Student: What is the target, and where does the binder sit?

Tutor: It is an ATP-binding cassette domain-containing protein from Acidianus infernus, possibly just one domain of it. The binder, a nanobody, sits across several helices and neighboring loops. All structures and binding effects here are model predictions, not experimental findings.

Student: The target sequence is: MLYYVPQKVSELTAYEFVLTARRPYVDFDYSKEDRKIALDALKEVGMLQFKDRLLTELSGGQLQKIYIARALASGANVLLFDEPTSNLDPKASSEVMRLLKRIGLYTNKAIIISIHGLTLAYRYSDIRTKNYGNRQD

The starting nanobody, numbered sequentially rather than by an antibody scheme, is: QVQLQESGGGLVQAGGSLRLSCAASGSTSNIKVMGWYRQAPGKLRELVAAILNSSFISYADSVKGRFTISRDNAKNTVYLQMNSLKAEDTAVYYCNADKELGDRDYDYWGQGTQVTVSS

Folding the sequences together gives this model.
Amino acid sequence: MLYYVPQKVSELTAYEFVLTARRPYVDFDYSKEDRKIALDALKEVGMLQFKDRLLTELSGGQLQKIYIARALASGANVLLFDEPTSNLDPKASSEVMRLLKRIGLYTNKAIIISIHGLTLAYRYSDIRTKNYGNRQD
Amino acid sequence: QVQLQESGGGLVQAGGSLRLSCAASGSTSNIKVMGWYRQAPGKLRELVAAILNSSFISYADSVKGRFTISRDNAKNTVYLQMNSLKAEDTAVYYCNADKELGDRDYDYWGQGTQVTVSS
Repeated sequence: MLYYVPQKVSELTAYEFVLTARRPYVDFDYSKEDRKIALDALKEVGMLQFKDRLLTELSGGQLQKIYIARALASGANVLLFDEPTSNLDPKASSEVMRLLKRIGLYTNKAIIISIHGLTLAYRYSDIRTKNYGNRQD
Repeated sequence: QVQLQESGGGLVQAGGSLRLSCAASGSTSNIKVMGWYRQAPGKLRELVAAILNSSFISYADSVKGRFTISRDNAKNTVYLQMNSLKAEDTAVYYCNADKELGDRDYDYWGQGTQVTVSS
């Protein structure tokens, strides 16, 4: 098992970076399923067409979507985002927030977001009847 | 702008199987999530299953292991394979799609298809 040292991170593609989220599940090499999960995570955040793009070539909003894709591919049930839109323009910020909401509501994951010191939470139980908004449970 | 057409409902004996289909038509390019909800008489509508893609799927606890959701993106169609059906699965099943249009999310619903499980 090979782990990239920090100096080589700047040479990772979006796909390679997202795939590293599967490392805790790997005995020898990434499986076909690990690779599928990484690609599906990229597709979910709207970044599949950029899978071979280096991380250094992405805009701030695109890079944020890649971090979200990596978190999604990790299989973790609770995801924490600290000020995920603080350095983004309004359009990119809106896209990131809608994405985080969709993931939290529809993937059985808890998404906890800090924005301007306030905490938002999105959970699967909030969509059971579709009678909710930005609720904290 | 999105129309959802369910099919595959009907009467089935307990332990049997049904496959529901829902085809989306119209402005389908930004459909982010498709899913199935159900409502039994006198009860609130509840989520059964939702799919973003084949790697990211959610099920209600009451149907896990018995129901399988899948999505054919080329046909803009979502399926619900329902196995080992129980009387408590009797309900109207609604197809749902969440579409993103600009900075807003829009919910679209089918008219529903009746599933009745006899004992």

What touches what?

Tutor: The binder's CDR1 meets target R102 and Y106, while CDR2 lies against a patch including target K36, D40 and E44. CDR3 forms salt bridges with target R98 and K130, and the framework reaches target Y124, I127 and R128. Each mutant is built on the best design so far, the reference, and compared with it.

Student: Weaker or stronger: the binder with S54E and D103G?

Tutor: Weaker, by prediction. Binder S54 in CDR2 hydrogen-bonds to target K36 and D40, while D103 in CDR3 has no stable contact. The mutant has no reliable pose. Glutamate may be repelled by target D40, but the glycine could also matter.

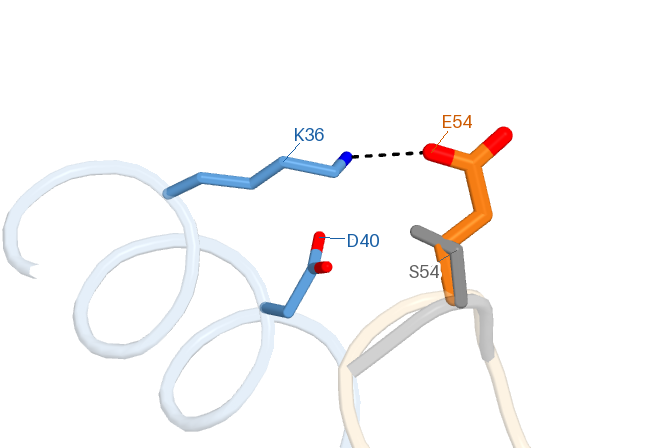
S54E is shown near target K36 and D40, with the old side chain gray, the new one orange and target residues blue. Dashes in these pictures mark polar contacts in a single prediction; a bond that most other predictions lack is treated as absent in the text.

Student: Do D98Y and D107N weaken or strengthen the association?

Tutor: They strengthen it in the model, so this becomes the reference. Both CDR3 aspartates lose their salt bridges to target K130. Binder Y98 lies against target R102 and Y106, plausible partners for an aromatic ring, while N107 only grazes the target. The pose shifts: framework hydrogen bonds to target I127 and R128 go, binder S54 hydrogen-bonds to target E44, and binder S58 meets target T107 and N108. Neither substitution can be credited alone.

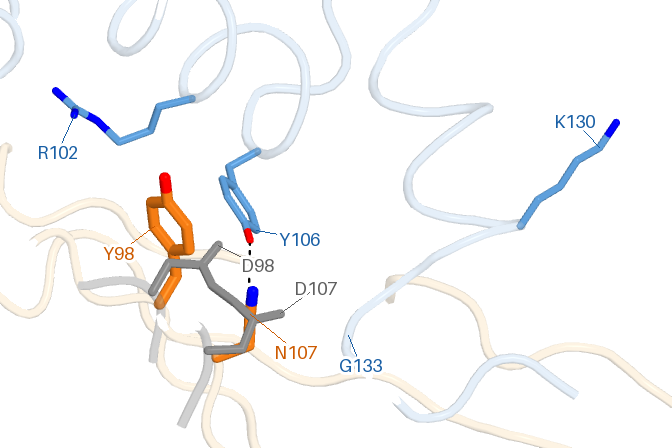
D98Y and D107N are shown with target R102, Y106, K130 and G133.

Student: True or false: the mutant with L52I, S54N, E100D and D105A binds less tightly than the reference.

Tutor: True, far less tightly as predicted, with no dependable pose. In the reference, binder L52 rests on target E44, Y106 and T107, and binder E100 forms a salt bridge with target R102. Branching nearer the backbone at 52 or shortening the acid might spoil these fits, though the other changes may contribute.

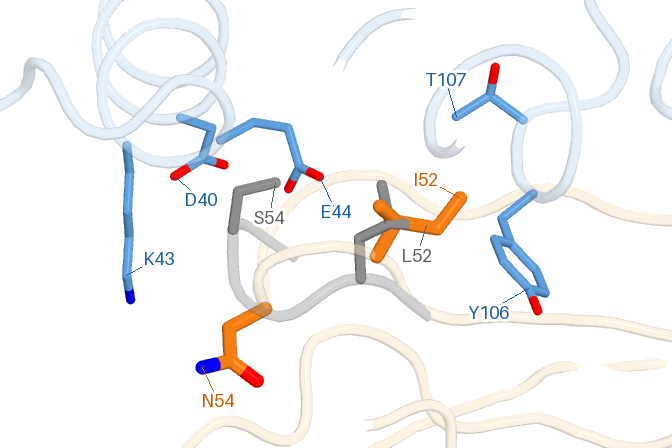
L52I and S54N are overlaid on the reference pose beside target D40, K43, E44, Y106 and T107.

Student: Would S54P, Y98D, L101Y and N107D together bind better or worse?

Tutor: Much worse, the model says, and it cannot place the mutant confidently. Restoring the aspartates removes the binder's ring from target R102 and Y106, and proline lacks the hydroxyl that S54 offers target E44. Either loss could matter. Binder L101 has no lasting contact to lose.

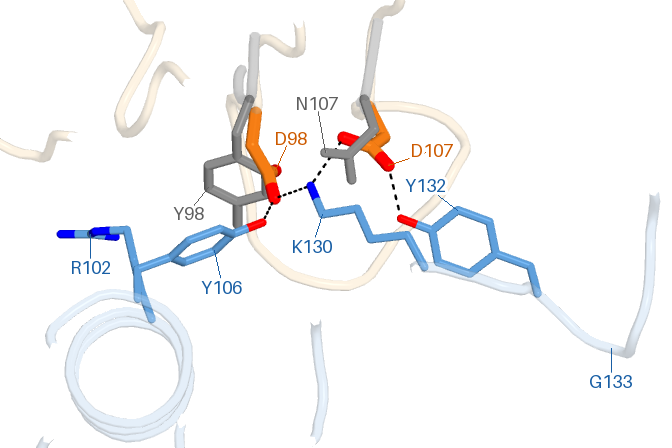
N107D and Y98D are shown with target R102, Y106, K130, Y132 and G133.

Student: Weaker or stronger with S54R, F56L, S58P and Y98D?

Tutor: Predicted to be far weaker, without a trustworthy pose. In CDR2, binder F56 covers target D40, A41, E44 and L72, and S58 hydrogen-bonds to the backbone of target Y106. Leucine offers less surface and proline cannot donate that bond. Positions 54 and 98 change too, so the blame cannot be divided.

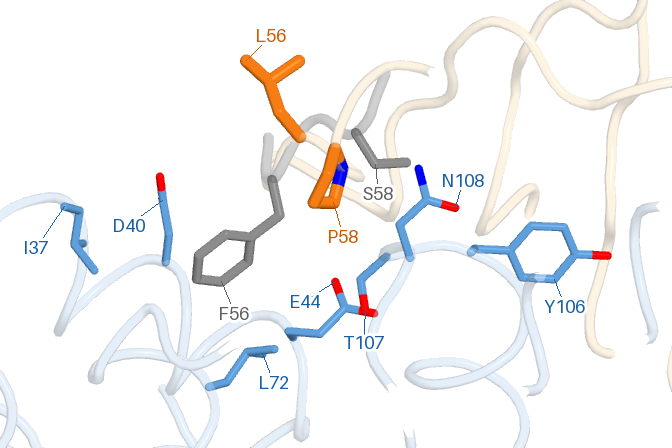
S58P and F56L are overlaid on the reference pose near target I37, D40, E44, L72, Y106, T107 and N108.

Student: Does V33T weaken or strengthen the association?

Tutor: It weakens it greatly in the prediction, leaving the pose uncertain. Binder V33 in CDR1 sits against target R102 and Y106. Threonine has nearly the same shape but replaces a methyl with a hydroxyl, which suggests this spot needs a nonpolar group.

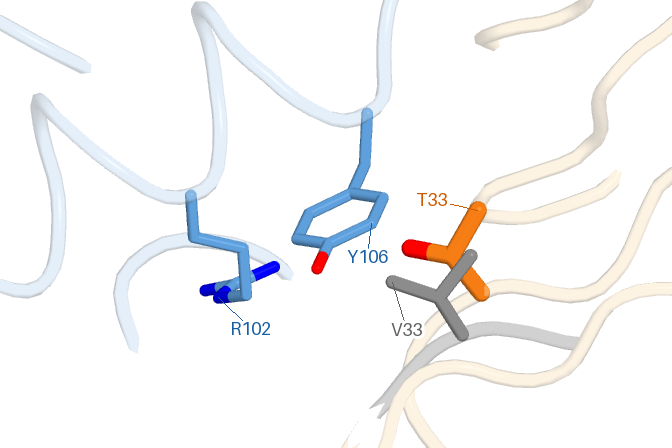
V33T is shown beside target R102 and Y106.

Student: True or false: the L52F mutant binds less tightly than the reference.

Tutor: False; it is predicted to bind more tightly, and is carried forward. Phenylalanine keeps leucine's contacts with target E44, Y106 and T107 and adds R102, probably because the broad ring fills the space better. Elsewhere, binder Y37 gains a hydrogen bond to the backbone of target L105 and binder L47 meets target T107, while binder S58 leaves target N108.

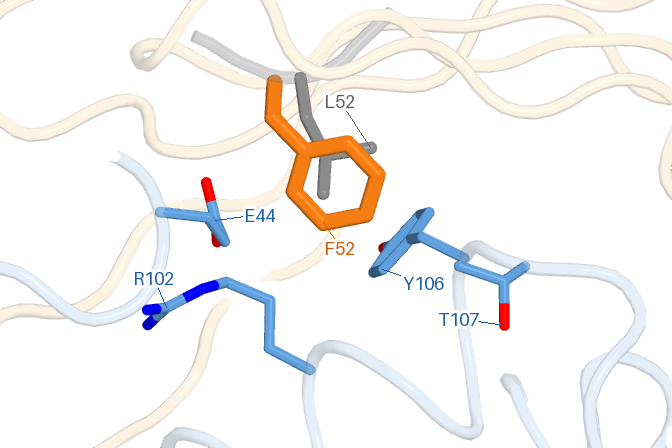
L52F is shown among target E44, R102, Y106 and T107.

Student: Would V33M with D103E bind better or worse?

Tutor: Far worse in the model, with no settled pose. Methionine is nonpolar but longer than valine, and may not fit against target R102 and Y106. Binder D103 only brushes target R98, so I suspect position 33, though this pair does not isolate it.

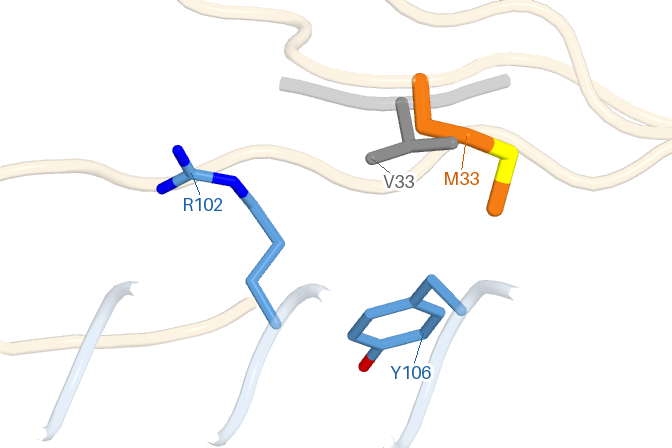
V33M is shown beside target R102 and Y106.

Student: Weaker or stronger with F52G?

Tutor: Much weaker, as computed, and no convincing pose emerges. Glycine removes the side chain that spans target E44, R102, Y106 and T107, and may loosen CDR2. Both this result and L52F point to a need for nonpolar bulk here.

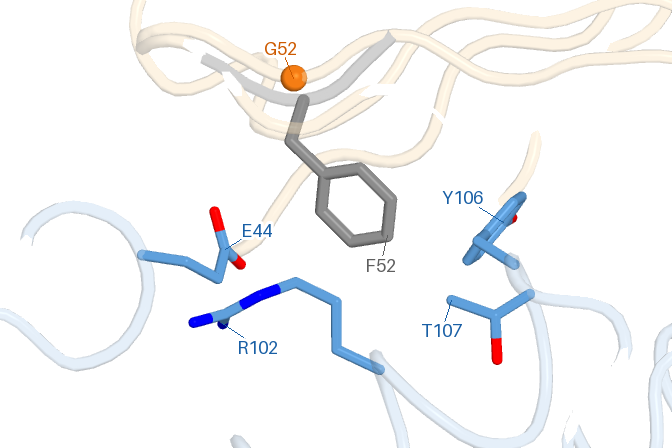
F52G is overlaid on the reference pose with target E44, R102, Y106 and T107.

Student: Do Y59V, D105S, N107S and Y108E weaken or strengthen the association?

Tutor: They strengthen it, by prediction, giving a new reference. Binder position 105 trades salt bridges with target R98 and K101 for a hydrogen bond to K101. Position 107 gives up a hydrogen bond to target Y106, instead touching target I127 and bonding through its backbone to target N131. Positions 59 and 108 have little or no contact before or after.

Meanwhile, binder D103 gains a salt bridge to target R98, replacing nearby backbone hydrogen bonds, and binder Y98 reaches target L105. Small serines may let CDR3 settle more closely, but the gain belongs to the whole set.

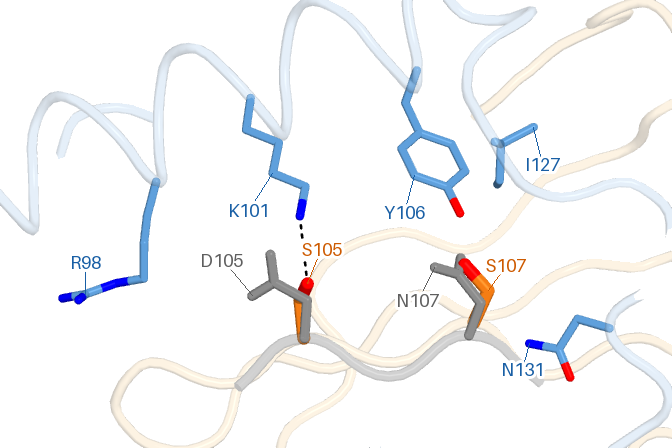
N107S and D105S are shown with target R98, K101, Y106, I127 and N131.

Student: True or false: the mutant with S55A, S58N, E100D and E108Y binds less tightly than the reference.

Tutor: True; predicted binding falls sharply and the pose is unresolved. Binder S58 lies against target T107, where asparagine may be too large, and a shorter acid at 100 may struggle to reach target R102. Binder S55 and E108 make little or no contact, but cannot be ruled out.

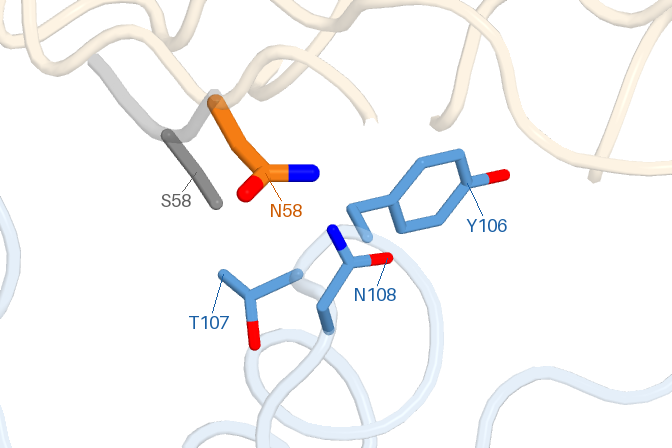
S58N is shown near target Y106, T107 and N108.

Student: Would V33P with Y98E bind better or worse?

Tutor: Far worse, according to the model, which finds no reliable placement. Binder V33 and Y98 both lean on target R102 and Y106, and Y98 also on target L105. Proline constrains the backbone, while glutamate replaces a ring with a charge. That charge could pair with arginine, but seems not to make up for the lost packing.

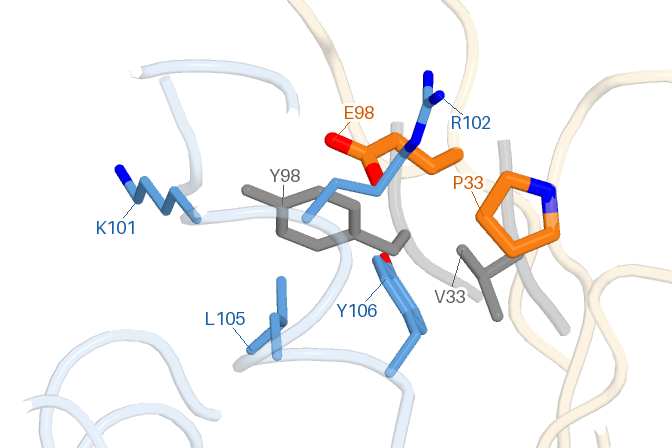
Y98E and V33P are shown with target K101, R102, L105 and Y106.

Student: Weaker or stronger with F52L, S58N, V59Y and S107D?

Tutor: Far weaker, as modelled. Binder L52 loses target R102, N58 moves from target T107 to N108, and Y59 has no stable contact. Binder D107 swaps target I127 and N131 for a salt bridge with K130. The pose shifts, and framework Y37 and L47 lose contacts along target L105 to T107. It resembles the starting arrangement, suggesting that the K130 bridge accompanies a less favorable fit.

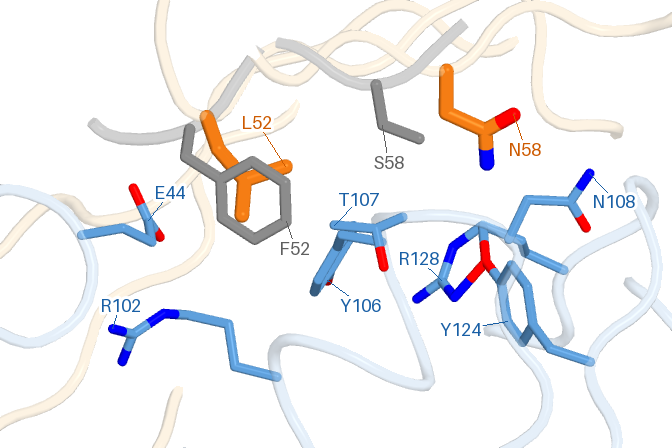
F52L and S58N are shown with target E44, R102, Y106, T107, N108, Y124 and R128.

Student: Do S54K and S107K weaken or strengthen the association?

Tutor: They are predicted to weaken it severely, leaving no credible pose. Binder S54 touches target K43 and hydrogen-bonds to target E44, while binder S107 nestles against target I127. Lysines may crowd these spots or be repelled by target K43 and K130.

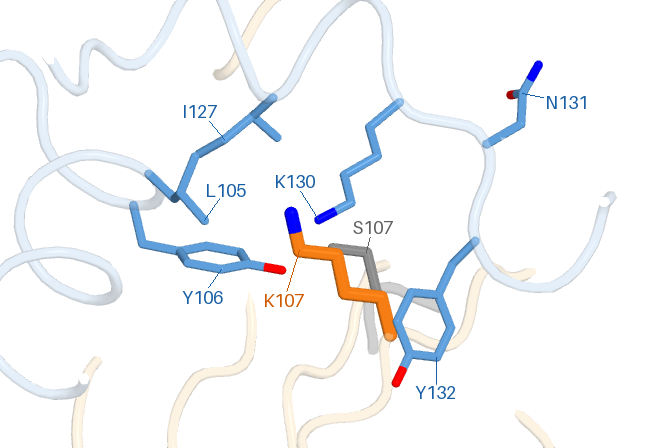
S107K is shown with target L105, Y106, I127, K130, N131 and Y132.

Student: True or false: the binder with Y106N binds less tightly than the reference.

Tutor: True, much less tightly in the prediction, with a doubtful pose. The binder's own Y106, in CDR3, has no persistent target contact, so contacts do not explain this. It may support the loop's shape.

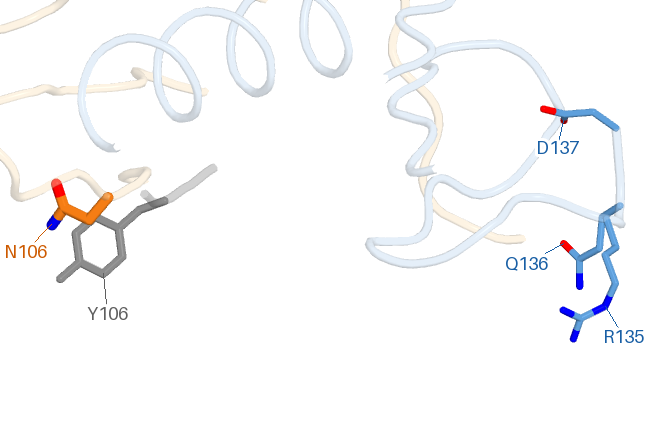
Binder Y106N is shown with target R135, Q136 and D137.

Student: Would S54A with F56L bind better or worse?

Tutor: Much worse, as computed. Binder A54 still touches target K43 and E44 but loses the hydrogen bond. Binder L56 meets target E44 instead of the D40, A41 and L72 that phenylalanine covers. The hydroxyl, the ring or both seem important.

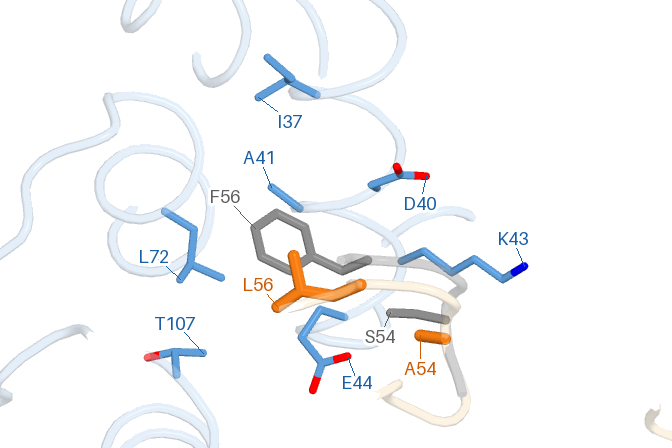
S54A and F56L are shown with target I37, D40, A41, K43, E44, L72 and T107.

Student: Weaker or stronger with S55T?

Tutor: Far weaker, by prediction. Binder S55 in CDR2 only skims target K36 and D40, whereas threonine hydrogen-bonds to D40. That gain does not explain the result; perhaps the added methyl strains the loop.

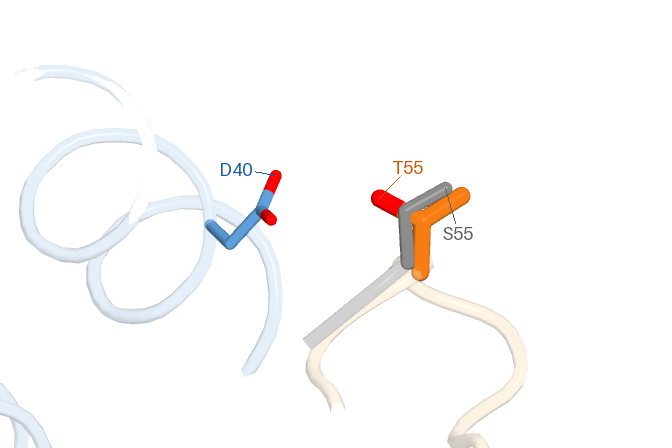
S55T is shown beside target D40.

Student: Which design is best overall?

Tutor: The one carrying L52F, Y59V, D98Y, D105S, D107S and Y108E relative to the start. Its predicted binding is far better than the starting design's, and its interface is modelled with confidence.

Its sequence is: QVQLQESGGGLVQAGGSLRLSCAASGSTSNIKVMGWYRQAPGKLRELVAAIFNSSFISVADSVKGRFTISRDNAKNTVYLQMNSLKAEDTAVYYCNAYKELGDRSYSEWGQGTQVTVSS

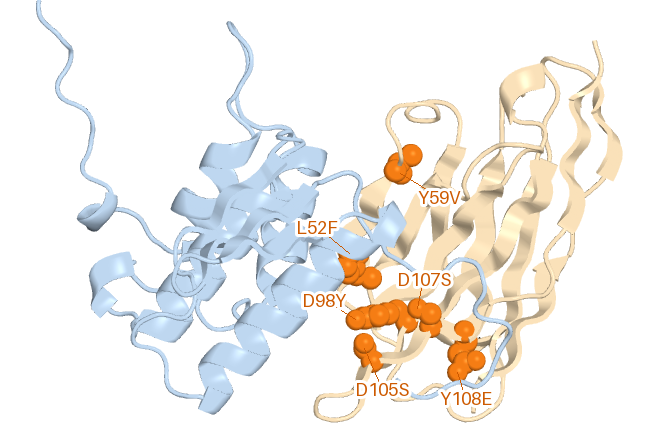
The final complex shows the target in pale blue, the binder in pale orange and side chains that differ from the start as orange spheres.

Student: So what does this target want from a binder?

Tutor: The predictions favor nonpolar and aromatic packing around target R102 and Y106, supplied by binder V33, F52 and Y98. Single substitutions support the valine and phenylalanine; the tyrosine's support comes from combinations.

Around that core, and with less certainty, they favor binder F56 over target A41 and L72, and small serines at binder 54, 58, 105 and 107, facing target E44, T107, K101 and I127 respectively. Binder E100 and D103 supply acids for target R102 and R98.

They argue against a polar group at binder 33, lost bulk at 52, and probably acids at 98 and 107, even when these can pair with target K130. They also favor keeping binder S55 and Y106, which matter in the model despite little or no direct contact.